Shaping a nanobody against a Bacillus response regulator

How does a binder cover exposed oily side chains while satisfying the polar groups around them? That is the problem posed by this site on a response regulator from the Bacillus cereus group, where phenylalanines, prolines and isoleucines lie among charged residues on helices and loops. Structures and outcomes here are all computed, so every change in binding is a prediction rather than a measurement.

Target: MQKVVLGMKYEPFYKFFLDHFQGDFDICETNINKFEDVNTYVSQYKPEVLIFAEQFLEFEDEDNKDEKIIELIKSLSKNIRVCYMCIRNIDDPFFDQLKELGITDIFYTPEIDMNRIKQQLKKRANKDNVVFYGTTEPIK

Starting nanobody: QVQLVETGGGLVQPGGSLRLSCTASGFTIRRYAMTWYRQAPGKQRELVAVILGSDGSTNYTDSVRGRFTISRDNTKNMVYLQMNSLKPEDTAVYYCNVFKNDSWGQGTQVTVSS

Residues are numbered sequentially along each chain, not by an antibody scheme. Each round edits the parent, the best binder so far.

Problem: Binder V50, in CDR2, rests against target F16, while S54 hydrogen-bonds to the backbone of target I112 and touches D113. What would you expect from V50E with S54D?

Solution: Expect much weaker binding, with no reliable placement on the target. One new carboxylate would face an aromatic ring and the other an aspartate. Either could be costly, and their effects cannot be separated.

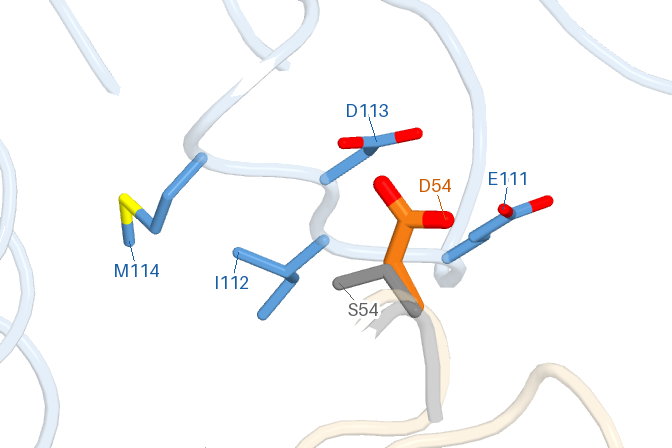
S54D laid onto the parent's pose near target E111, I112, D113 and M114, with the old side chain gray, the new one orange and target residues blue. Only one of the repeated predictions is pictured each time, with dashes for its possible hydrogen bonds; the description keeps to bonds found in a majority of the models.

Problem: Binder S57, in CDR2, hydrogen-bonds to target H20. Gain, loss or no change from S57N?

Solution: A large predicted loss, leaving the complex uncertain. Asparagine can also form hydrogen bonds, but its longer reach may not fit where the small hydroxyl does.

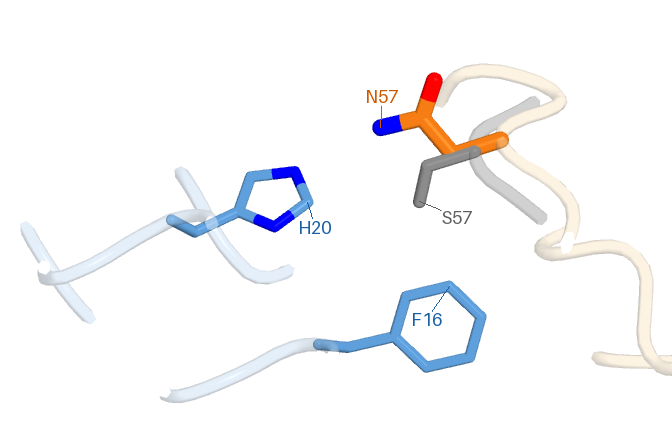
S57N with target F16 and H20.

Problem: Binder K100, in CDR3, lies against target I87. Does K100G render the binder less effective?

Solution: No, it is predicted to be more effective, and K100G is carried forward. Glycine only grazes target Q55 and I87. Binder L47 picks up target Y10, while binder R31 loses its packing against target T135. Shedding the side chain may let the loop settle more comfortably.

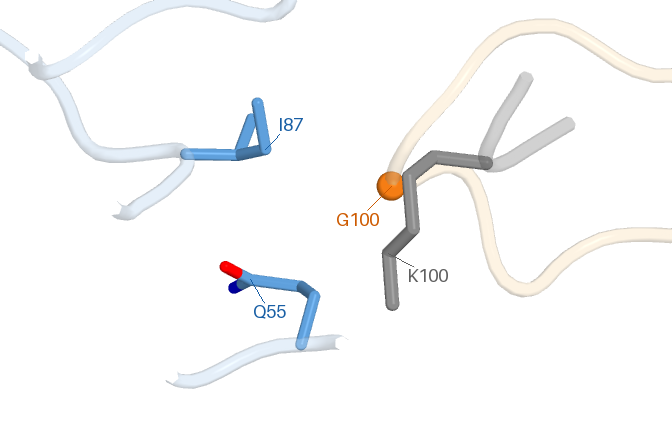
K100G with target Q55 and I87.

Problem: Binder L52, in CDR2, contacts target F16 and I112. What would you expect if L52F were applied?

Solution: Expect weaker binding, likely. The ring keeps both partners and reaches target M114, but hydrogen bonds from binder S54 to target I112 and from binder D55 to target H20 disappear, as does binder L47's contact with target Y10. The extra bulk probably displaces its neighbors.

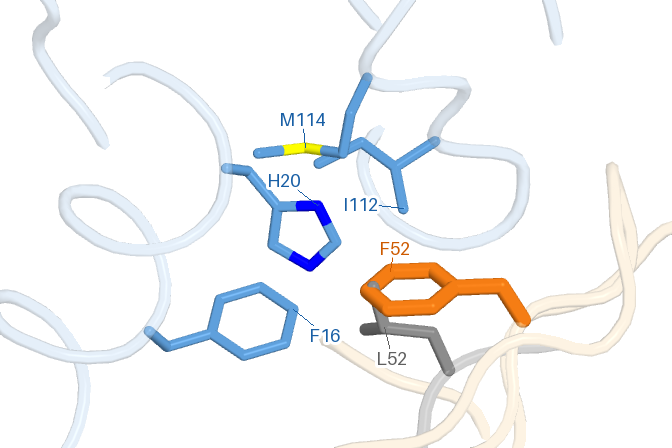
L52F with target F16, H20, I112 and M114.

Problem: In the current parent, binder V50 sits against target F13 and F16. Gain, loss or no change from V50P?

Solution: A predicted gain, and V50P joins the parent. Proline contacts target P12 and F16, while binder N59 slips off target K15. A compact, rigid, nonpolar ring plausibly suits this oily stretch of helix.

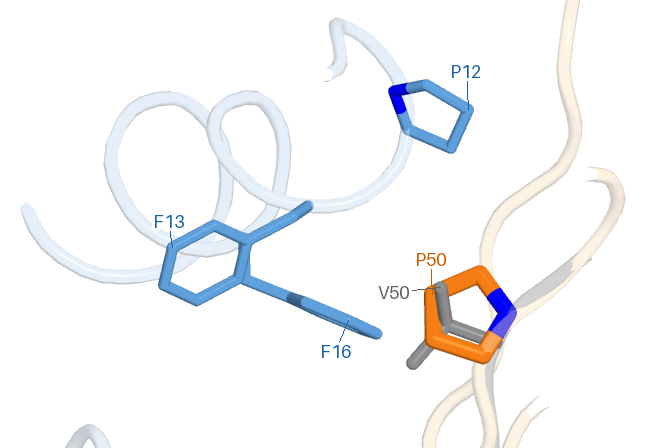
V50P with target P12, F13 and F16.

Problem: Binder Y32, in CDR1, lies against target P110 and E111, and binder S57 now only brushes target F16 and H20. Do Y32W and S57W together render the binder less effective?

Solution: Yes, far less by prediction, and no dependable pose emerges. Either indole could crowd the interface. Position 57 already seems intolerant of growth, so W32 cannot be judged separately.

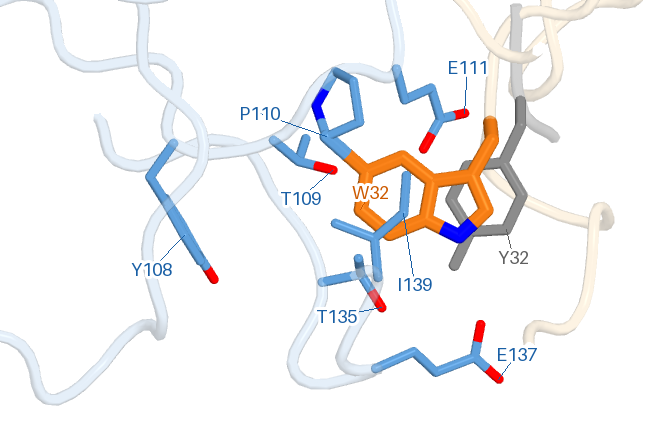
Y32W with nearby target residues, including P110, E111 and I139.

Problem: Binder L52 now leans on target F16. What would you expect from L52P?

Solution: Expect much weaker binding, with the docking left in doubt. Proline shortens the side chain and removes a backbone NH, which may distort CDR2. Taken with L52F, this suggests leucine offers a suitable size and backbone shape.

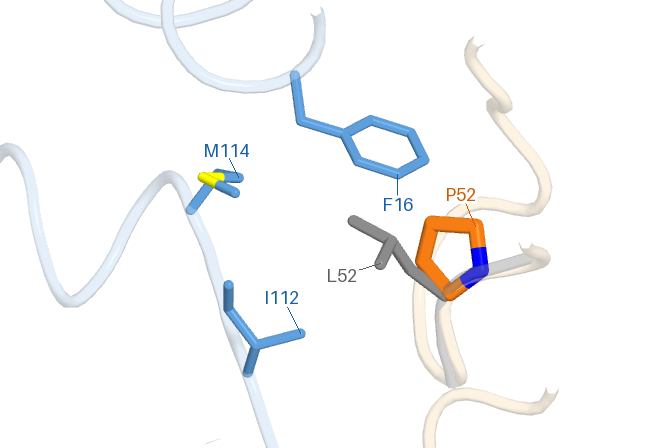
L52P laid onto the parent's pose near target F16, I112 and M114.

Problem: Binder G100 skims target Q55, F56 and I87. Gain, loss or no change from G100P?

Solution: A predicted loss. Proline nestles against target I87 and P110. Binder S57 gains target F16 and a hydrogen bond to H20, and binder N59 regains target K15, but binder L47 leaves target Y10 and binder V98 leaves target P110. The cost may be a loop conformation that glycine adopts more easily.

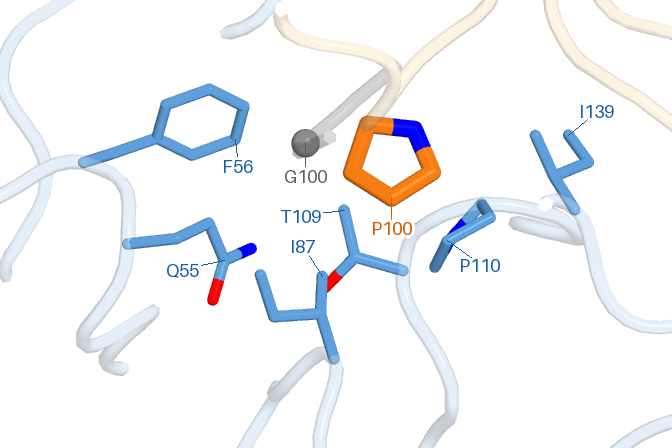
G100P with nearby target residues, including F56, I87 and P110.

Problem: Binder T58, in CDR2, makes only glancing contact with target F16. Does T58L render the binder less effective?

Solution: Yes, it is predicted to be much less effective, and the binder finds no convincing position. So faint a contact does not explain this; a larger side chain may disturb the binder's own structure.

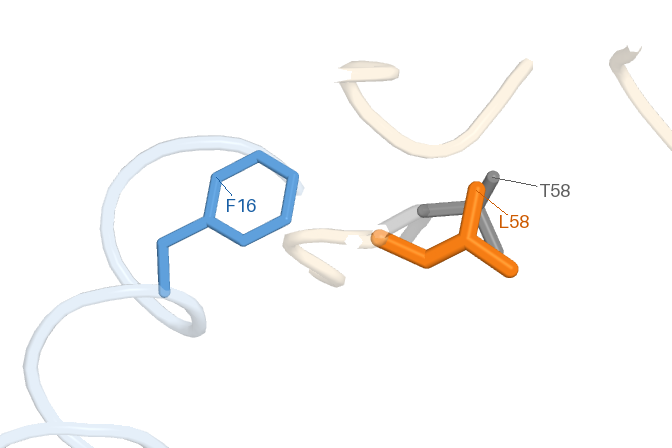
T58L laid onto the parent's pose near target F16.

Problem: Binder S57 lightly touches target F16 and H20, while binder N59 contacts target P12 and F16 and hydrogen-bonds to D19. What would you expect from S57R with N59H?

Solution: Expect far weaker binding and an unresolved complex. Arginine again enlarges position 57, and histidine may not reproduce the amide's hydrogen bond. Either could be responsible.

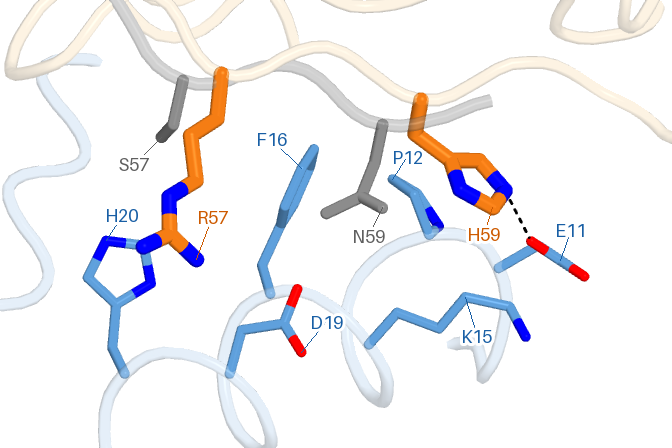
S57R and N59H with target residues including P12, F16, D19 and H20.

Problem: Binder Y32 rests on target P110 and E111, and binder V98, in CDR3, on target P110 and I139. Gain, loss or no change from Y32N with V98L?

Solution: A predicted loss. Leucine keeps valine's partners, whereas asparagine hardly reaches tyrosine's. Losing an aromatic face against proline is a plausible cause, though neither edit is tested alone.

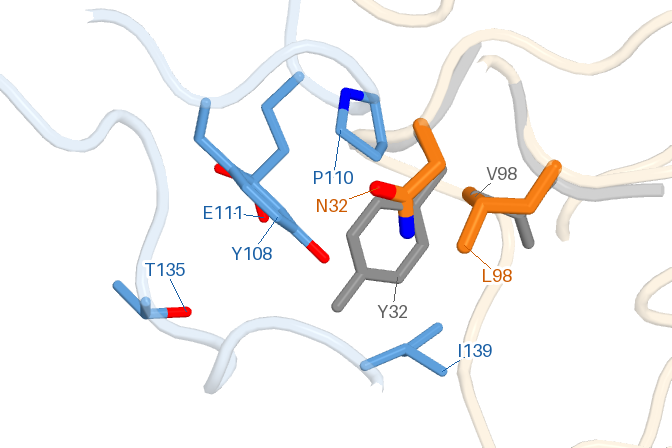
Y32N and V98L with target residues including P110, E111 and I139.

Problem: Binder A33, in CDR1, shares a backbone-to-backbone hydrogen bond with target P110, and binder T58 grazes target F16. Do A33G and T58P together render the binder less effective?

Solution: Yes, far less in the prediction, which yields no trustworthy arrangement. Glycine might loosen the backbone that makes this bond, or proline might disrupt the strand leaving CDR2.

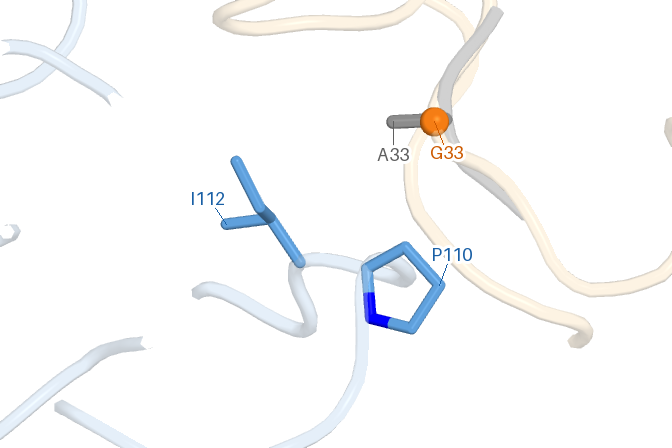
A33G with target P110 and I112.

Problem: Binder G100 sits at the fringe of target Q55, F56 and I87. What would you expect from G100T?

Solution: Expect weaker binding, probably. Threonine meets target I87, binder L52 gains target I112, and binder S57 gains target F16, so the contacts do not explain the result. Lysine, proline and threonine all trail glycine, suggesting that this position benefits from backbone freedom or empty space.

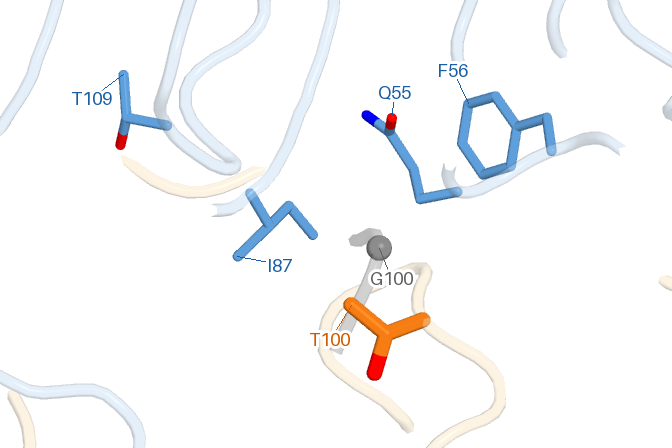
G100T with target Q55, F56, I87 and T109.

Problem: Binder T58 is still only just in reach of target F16. Gain, loss or no change from T58F?

Solution: A large predicted loss, with no credible binding geometry. A ring might seem a natural partner for the target's phenylalanine, but as with leucine, there may be no room for it here.

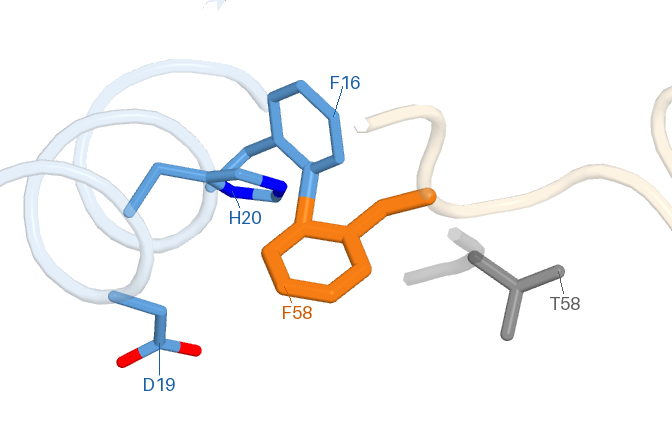
T58F with target F16, D19 and H20.

Problem: Binder T58 brushes target F16, and binder F99, in CDR3, presses against target F13, F56 and T109. Do T58A and F99I together render the binder less effective?

Solution: No, the prediction is more effective, and both edits are kept. Alanine still only grazes target F16, while isoleucine retains target F13 and F56 and lets go of T109. Smaller side chains may ease the fit, but neither edit can claim the credit alone.

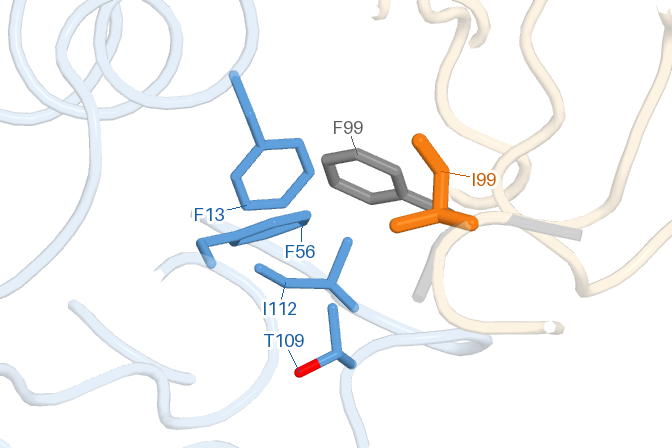
F99I with target F13, F56, T109 and I112.

Problem: Binder N101, in CDR3, touches target I139. What would you expect from N101Q?

Solution: Expect roughly unchanged binding, so the parent stays. Glutamine keeps the same contact, and its extra methylene apparently adds little.

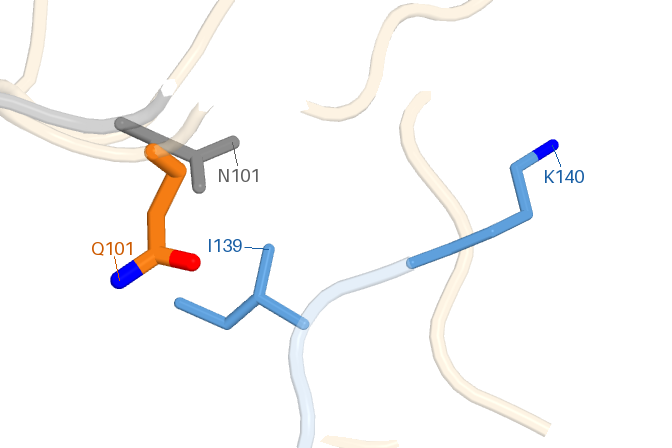
N101Q with target I139 and K140.

The best design overall carries V50P, T58A, F99I and K100G. It is predicted to bind far better than the start, with a confidently modelled interface.

Final nanobody: QVQLVETGGGLVQPGGSLRLSCTASGFTIRRYAMTWYRQAPGKQRELVAPILGSDGSANYTDSVRGRFTISRDNTKNMVYLQMNSLKPEDTAVYYCNVIGNDSWGQGTQVTVSS

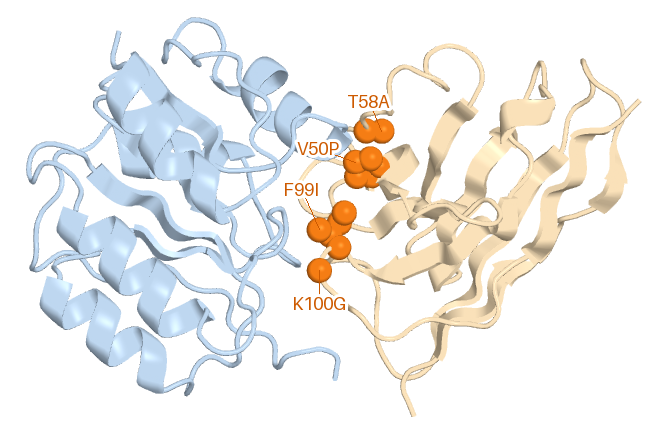
The final complex, with the target pale blue, the binder pale orange and side chains that differ from the start as orange spheres.

What does this target want? The predictions favor modestly sized nonpolar side chains over its oily center: binder P50 against target P12 and F16, binder L52 against target F16, and binder I99 against target F13 and F56. Binder Y32 and V98 cover target P110 and I139, and the backbone of binder A33 bonds to target P110.

Around that center, the favored design keeps short polar residues, with binder S54, D55 and N59 hydrogen-bonding to the target's I112 backbone, H20 and D19, respectively. Binder R31, D62 and D102 form salt bridges with target E111, K15 and K140, in that order.

The predictions also favor glycine at binder position 100 and small residues at 57 and 58. They argue against enlarging those positions, putting phenylalanine or proline at 52, or adding acids at 50 and 54 together. Extra contacts alone are a poor guide here, since several variants gain them and are still predicted to bind more weakly.